Researcher: The target is an SRPBCC family protein from Paracoccaceae.

Target sequence: MKFSSQEDIEAPAQAVFAALCDHEQFQRVMQQRGIAMRRVDDRPEVGPGMAWEIDFKFRGRARKLRCLVTEVQAPERLGLSNESDGLTGDVAISVVTLAPNRSRLLVLVEMKPKNLSARLLLQSMRFAKGSLDRKFKSRLHDWAVQMCRSGQVNSG

Starting minibinder: VEDLADQAYAILGFLYLIFVMGIRNPKEREEFEEWLERLADEVEREARRLLRELERRRRRRGRRRR

This is the structural model for those sequences.
């Protein structure tokens, strides 16, 4: 299952990309929501091989996800591979310069089943694809709006 | 068995992580979580129905010795 969305952002691509790579802020937000996020690599800088183990509860049950950075080409591309039992979730992020202070953020998410159970579940989710697409667009839009307000204060 | 339910929760948990990043308003987050819970129920129910049919056919095939 794939879904993607794009948002135009009134900021330079470097500012957009820096916000995407602010993993410490991302970790703080997740911890505020009760999501434990731990580094499992010892790389000093953001790059391919940076990884986290993420533990959270969903519907009262403990869940585990492993997130791996697969590509970093600043300020244009960020790739993530996320794995759990039976599922791989790949996130491909692109930032395109439209003008000196205007960028286009493109996000593609692809969920791939690793077994029959996961395949059946993803097929069963097809009826909700339209709703998922609309919600994904809304979430990306809200993130973009909030990033612009923060980026305007902190970057030039 | 319960493996299907675990896989459903893993998939929807991944969606939860992706989508919750863009929500700052606590009320909107709660509404999204409620919507996701309803979706999880529908998806799990449909997948369990399909799994039960597959298991029923396997048991019938084994009994008929084909």
């Amino acid at each position: 299952m794939k879904f993607s969305s794009q948002e135009d952002i009134e900021a330079p691509a470097q500012a957009v990309f820096a916000a995407l790579c602010d993993h410490e802020q991302f970790q703080r937000v997740m911890q505020q929501r009760g999501i434990a996020m731990r580094r499992v690599d010892d790389r000093p800088e953001v790059g391919p091989g940076m990884a986290w183990e993420i533990d959270f509860k969903f519907r009262g049950r403990a869940r585990k996800l492993r997130c791996l950075v697969t590509e970093v080409q600043a300020p244009e591309r960020l790739g993530l591979s996320n794995e759990s039992d039976g599922l791989t979730g790949d996130v491909a992020i692109s930032v395109v310069t439209l003008a000196p202070n205007r960028s286009r953020l493109l996000v593609l998410v692809e969920m791939k089943p690793k077994n029959l159970s996961a395949r059946l579940l993803l097929q069963s989710m097809r009826f909700a694809k339209g709703s998922l697409d609309r919600k994904f667009k809304s979430r990306l839009h809200d993130w973009a709006v909030q990033m612009c307000r923060s980026g305007q204060v902190n970057s030039g | 068995v319960e493996d299907l339910a675990d896989q459903a929760y893993a998939i929807l948990g991944f969606l939860y992580l992706i989508f919750v990043m863009g929500i700052r308003n606590p009320k909107e987050r709660e509404e999204f979580e409620e919507w996701l819970e309803r979706l999880a129920d529908e998806v799990e129910r449909e997948a369990r129905r399909l799994l039960r049919e597959l298991e029923r056919r396997r048991r019938r095939r084994g009994r008929r010795r084909r």

All structures and binding outcomes here are computed predictions, not laboratory measurements.

Does R24P+R66Q in the binder weaken predicted binding?

Modeller: No, predicted binding looks unaffected, so the starting design stays the running best. The binder's loop residue R24 rests against target Q146, which proline only grazes. Position 66 makes no lasting contact either way, so neither arginine seems essential.

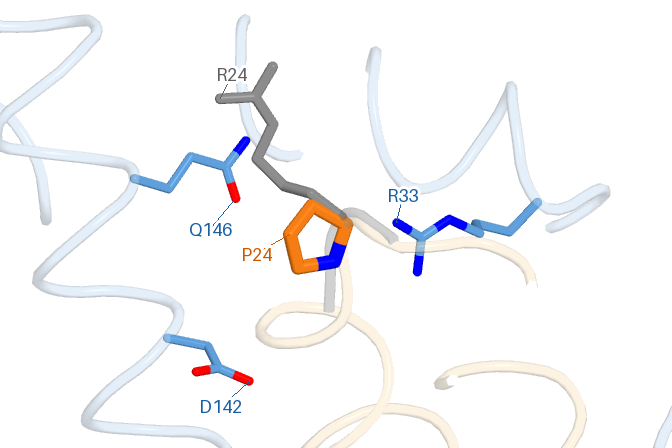
R24P beside target R33, D142 and Q146, with the old side chain gray, the new one orange and target residues blue. Throughout, dashed lines are the polar contacts of just the one model drawn; only those that persist from model to model count as bonds in the text.

Researcher: Is the F14Y+E42Q variant expected to bind less well than the running best?

Modeller: No, about as well in the prediction, and it isn't kept. In the first helix, tyrosine retains phenylalanine's packing on target L65, N82, G89 and M111, trading V109 for L87. In the second helix, Q42 settles against target F127, while binder I18 loses target V109. The small changes may cancel.

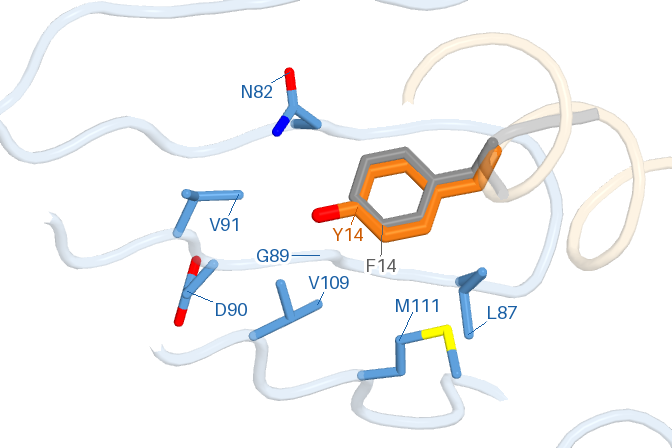
F14Y among target N82, L87, V109 and M111.

Researcher: Does I18Y+D41L+E42I push predicted affinity up or down?

Modeller: Down, with no reliable bound structure predicted. Binder I18 sits against target V109 and F136, where tyrosine may be too large. D41L also removes the charge that pairs with target R59, and E42I replaces a residue that hardly reaches the target. Their effects can't be separated.

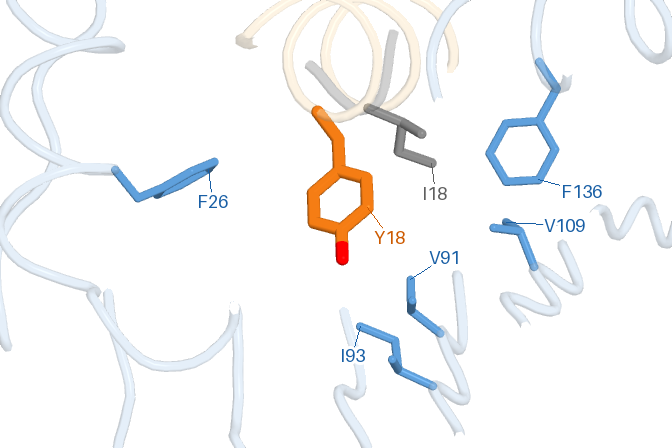
I18Y, overlaid on the earlier pose, near target F26, V109 and F136.

Researcher: Is modelled binding diminished in L17F+L39R?

Modeller: Yes, modelled binding is diminished, and the binder's placement becomes uncertain. Its L17 nestles among target I35, I54, F56 and L65, and its L39 lies on target A128. A ring could crowd the first site, or a charge could be unwelcome at the second.

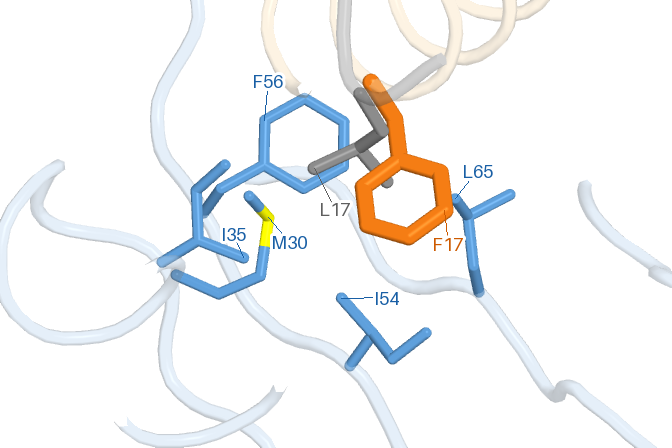
L17F among target I35, I54, F56 and L65.

Researcher: Does R29G+D41M make a stronger predicted partner for the target?

Modeller: No, an equivalent one by prediction, so the running best stands. Binder R29 sits close to the like charge of target R33, whereas glycine hydrogen-bonds to it through the backbone. M41 gives up the salt bridge to target R59. That bridge is apparently dispensable, or offset by relieved repulsion and new contacts from binder residues 20 to 22.

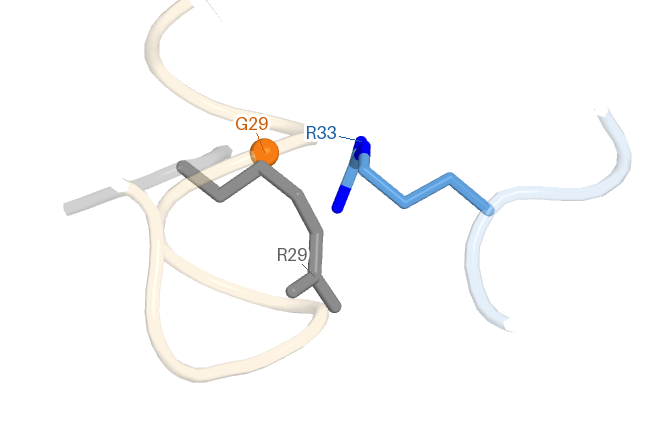
R29G beside target R33.

Researcher: Does L12A+G13A+G22A improve predicted affinity?

Modeller: Yes, predicted affinity improves greatly, and this becomes the running best. All three lie in the first helix. A12 keeps target F58 but lets go of M125. Where the glycines made only glancing contact, A13 packs on target F56, F58 and R63, and A22 on target R139. Binder Q7 also gains a hydrogen bond to target N115. Alanine favors helices more than glycine and can fill small gaps, which may explain the gain, though no single mutation can be credited.

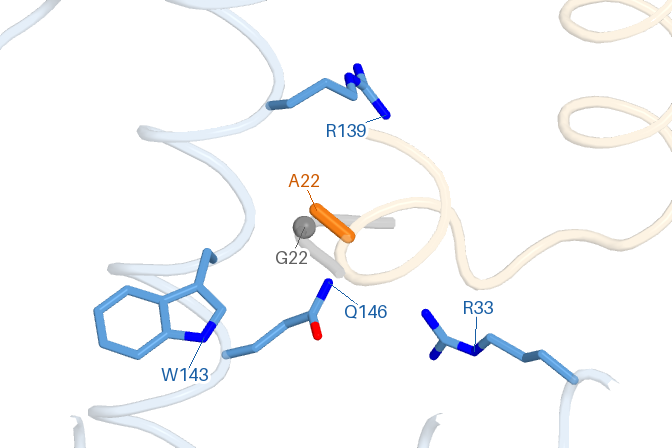
G22A near target R33, R139, W143 and Q146.

Researcher: Does L4H+A13V weaken predicted binding?

Modeller: Yes, predicted binding falls sharply, and no convincing complex emerges. Binder A13 fits against target F56, F58 and R63, perhaps too snugly for branched valine. Histidine also puts a polar ring where binder L4 covers target S117 and L121. Either could be responsible.

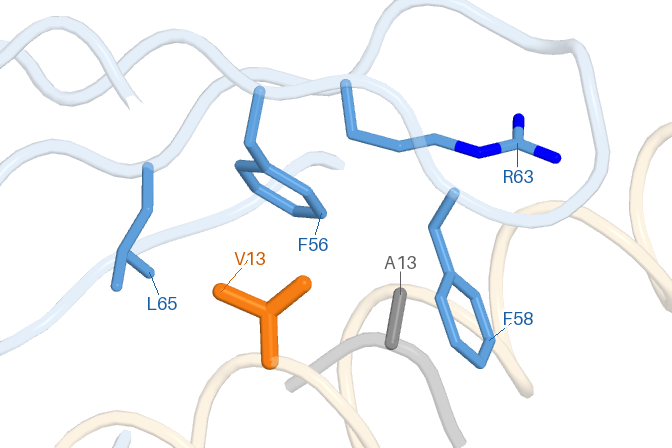
A13V against target F56, F58, R63 and L65.

Researcher: Would A12L+L17Y be expected to bind less well than the running best?

Modeller: Yes, it is predicted to bind less well. Restored L12 touches target F58, just as alanine does. Y17 gains a hydrogen bond to target N82 but loses I35. Both aromatic replacements at 17 accompany predicted losses, suggesting that leucine fits better, although neither comes alone.

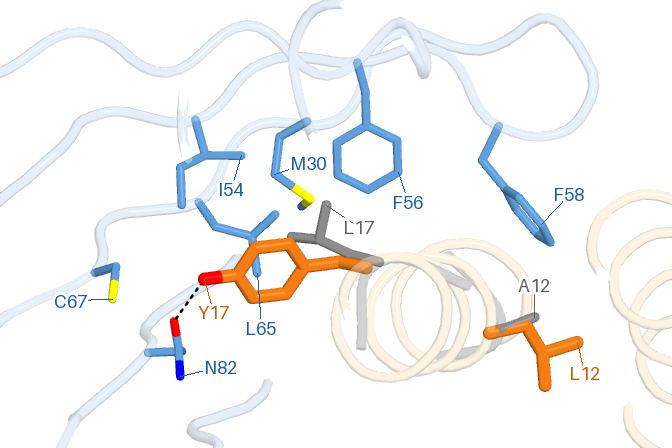
L17Y and A12L with target I54, F56, F58, L65 and N82.

Researcher: Which way does I23M+L51V move predicted affinity?

Modeller: Down, in the prediction. In the loop, methionine packs on target R139 as isoleucine does, but in the second helix the shorter V51 slips away from target L120. Binder Q7 also loses its hydrogen bonds to target D85 and N115, so that end of the interface may loosen.

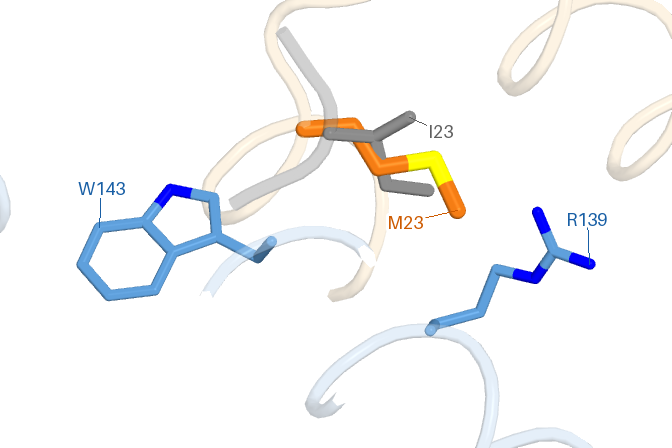
I23M near target R139 and W143, with the old binder overlaid on the new pose.

Researcher: Is modelled binding diminished with Y16R+I23R?

Modeller: Yes, the modelled binding is diminished. Binder Y16 lies on target F56 and F58; arginine keeps F58 and hydrogen-bonds to the backbone of target K57, but loses F56. Binder R23 exchanges packing on target R139 for a backbone hydrogen bond to Q146. The new polar contacts seem not to repay the lost packing.

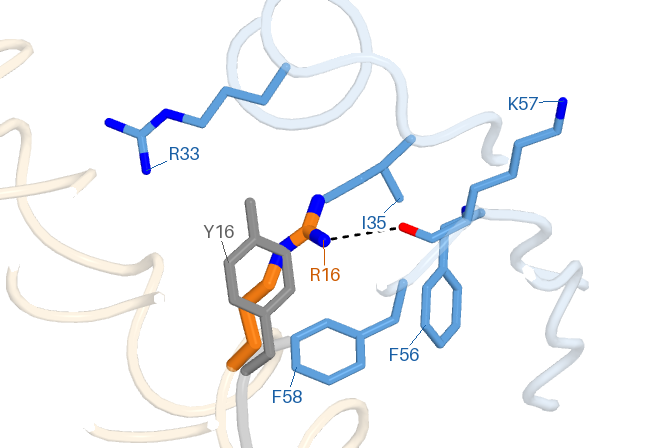
Y16R near target F56, K57 and F58.

Researcher: Does Y9N+I11V+Y16M give the target a stronger predicted partner?

Modeller: No, a weaker one is predicted. In the first helix, N9 stays on target F58 and adds a hydrogen bond to R59. But V11, a carbon shorter than isoleucine, loses target L121 and L122, and M16 has no stable contact in place of tyrosine's two aromatic neighbors. Thinner hydrophobic packing is a plausible cause.

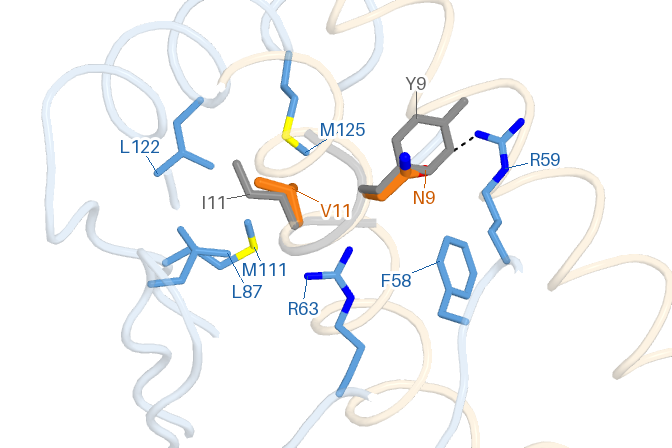
I11V and Y9N with target F58, R59, L87, L122 and M125.

Researcher: Does A10L+L54D improve computed affinity?

Modeller: No, computed affinity drops. Binder A10 only brushes target R63 and D85, while leucine packs on R63, S84 and G86. However, binder Q7 loses its hydrogen bonds to target D85 and N115, perhaps displaced by the added bulk. Position 54 stays off the target, though aspartate there could destabilize the binder's helix.

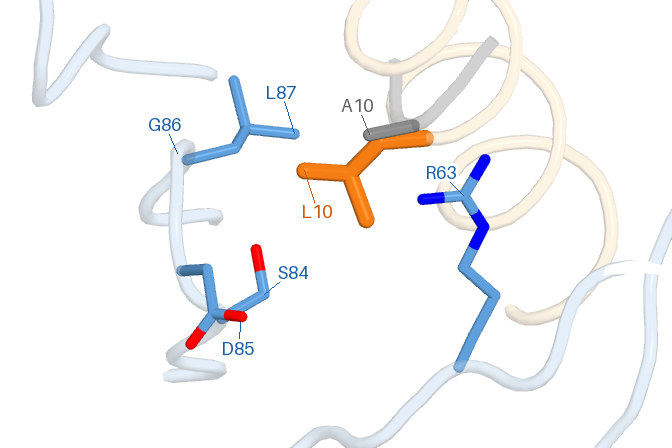
A10L beside target R63, S84, D85 and G86.

Researcher: Does F14Y+F19M weaken predicted binding?

Modeller: No, it strengthens predicted binding, and both mutations join the running best. Y14 keeps most of phenylalanine's packing and now hydrogen-bonds to target N82. Flexible M19 retains target K135, F136 and R139 while losing F3. The new bond may help, but the earlier F14Y step lacked it and brought no predicted gain, so M19 or the intervening alanines may matter too.

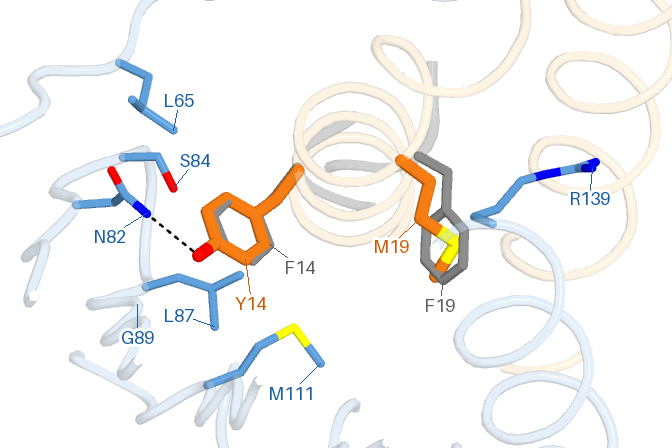
F14Y and F19M with target L65, N82, M111 and R139.

Researcher: Is A10M+L15Y expected to bind less well than the running best?

Modeller: Yes, far less well by prediction, with no dependable pose. Binder L15 packs among hydrophobic target F3, M111 and M125, where tyrosine's bulk and hydroxyl may not fit. Methionine also enlarges position 10 beside target D85, as leucine did earlier, so either could contribute.

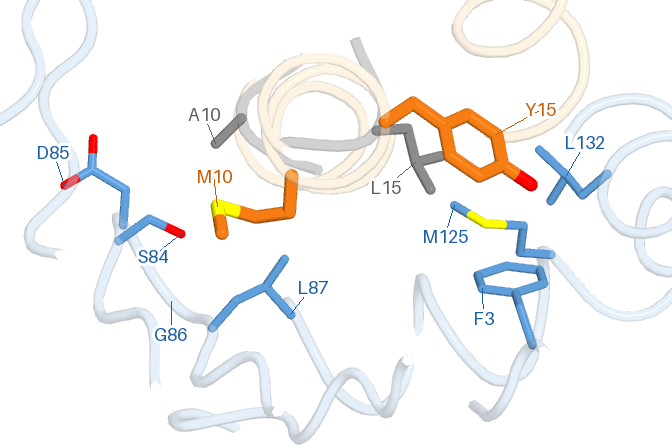
L15Y and A10M, overlaid on the earlier pose, near target F3, D85 and M125.

Researcher: Does E37D+E42D+A47I push predicted affinity up or down?

Modeller: Far down, and the predicted complex becomes unreliable. All three are in the second helix. Aspartate is shorter and less helix-friendly than the glutamates that reach target F58 and R59 from 37, and F127 from 42. Binder A47 lies against target L120 and L121, with a backbone hydrogen bond to S124, probably leaving little room for isoleucine.

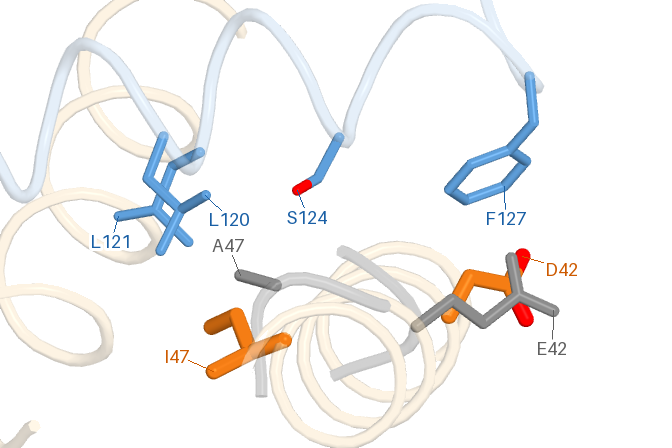
A47I and E42D, overlaid on the earlier pose, near target L120, L121, S124 and F127.

Researcher: Is modelled binding diminished in R24Q+A47L?

Modeller: Yes, modelled binding is greatly diminished, again without a trustworthy pose. Glutamine replaces an arginine that touches target Q146 and sits near the like charge of R149. Since position 24 tolerated proline earlier, and both enlargements of binder A47 accompany large predicted losses, crowding at 47 is the likelier cause.

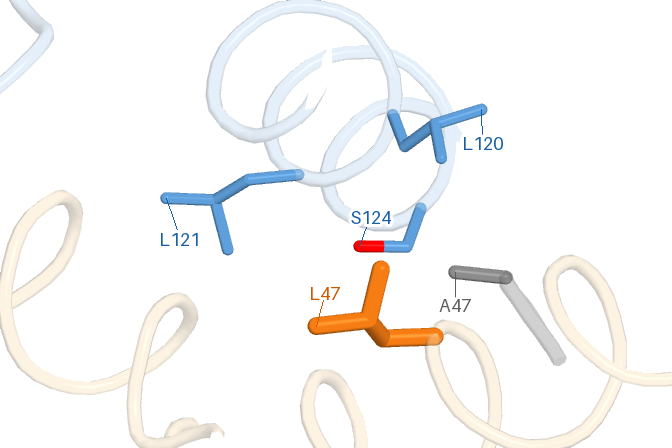
A47L against target L120, L121 and S124.

Researcher: Does Y14D+F32Y make a stronger predicted partner?

Modeller: No, an equivalent one is predicted, and it isn't carried forward. The binder shifts: D14 gives up tyrosine's contacts with target L65, N82 and M111 for a salt bridge to R63 and a hydrogen bond to S84. In the second helix, Y32 leaves target K135 for F56 and the backbone of R33. Polar contacts in a different pose apparently compensate for the missing ring.

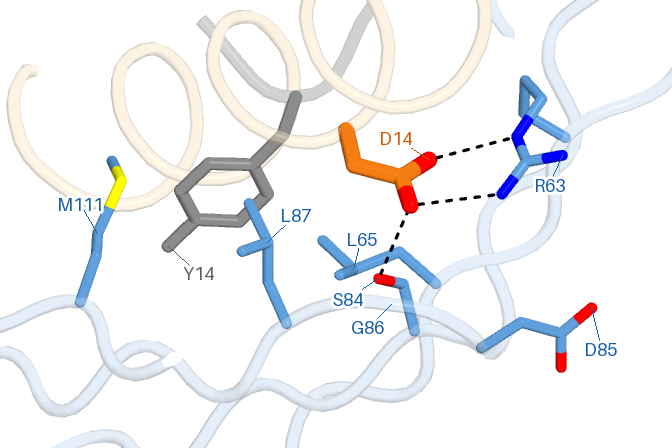
Y14D among target R63, L65, S84 and M111.

Researcher: Does M21P+E46K improve predicted affinity?

Modeller: Yes, predicted affinity improves, making this the running best. Near the end of the first helix, P21 keeps target F26 and M30 but loses V29. In the second, K46 keeps target F127 but loses S124. These contacts don't explain the gain; proline might stiffen the approach to the loop.

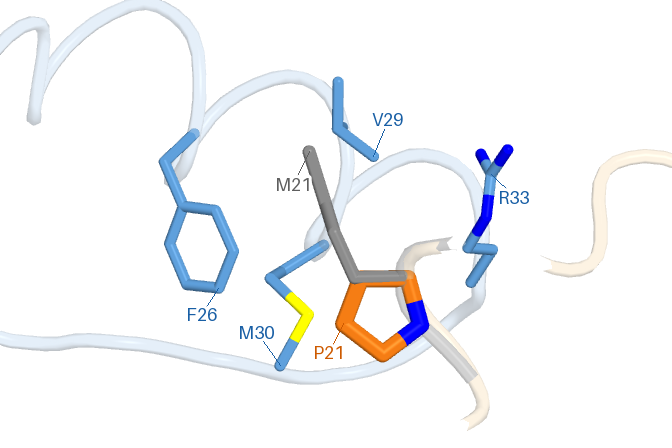
M21P near target F26, V29, M30 and R33.

Researcher: Which design is best overall, and what does this target want?

Modeller: The best carries L12A+G13A+F14Y+F19M+M21P+G22A+E46K, and is predicted to bind far better than the start.

Final sequence: VEDLADQAYAIAAYLYLIMVPAIRNPKEREEFEEWLERLADEVERKARRLLRELERRRRRRGRRRR

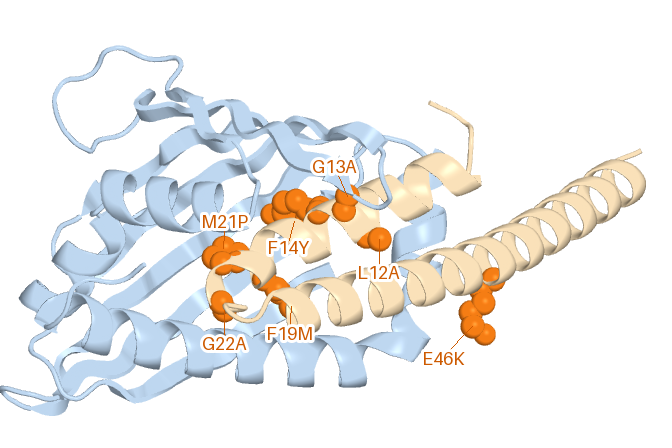
The whole final complex, with the target pale blue, the binder pale orange and side chains that differ from the start as orange spheres.

Modeller: The predictions favor a closely fitted, largely hydrophobic first helix, though mutations always come in groups, so each preference is an inference. Binder I11, L15 and L17 supply aliphatic packing against target L121, M111 and F56 respectively, and Y16 lays a ring on target F58. Binder Y14 combines packing with a hydrogen bond to target N82, though aspartate is tolerated in a shifted pose. Binder Q7 hydrogen-bonds to target D85 and N115, M19 and I23 pack on target R139, and P21 meets target F26 and M30.

Alanine is favored at binder positions 10, 12, 13 and 22, and at 47, where the second helix lies close to target L120 and L121, with L51 alongside. The predictions argue against enlarging 10, 13 or 47, putting aromatic rings at 15, 17 or 18, shortening 11 or 51, and giving up the ring at 16 for a charged or flexible side chain.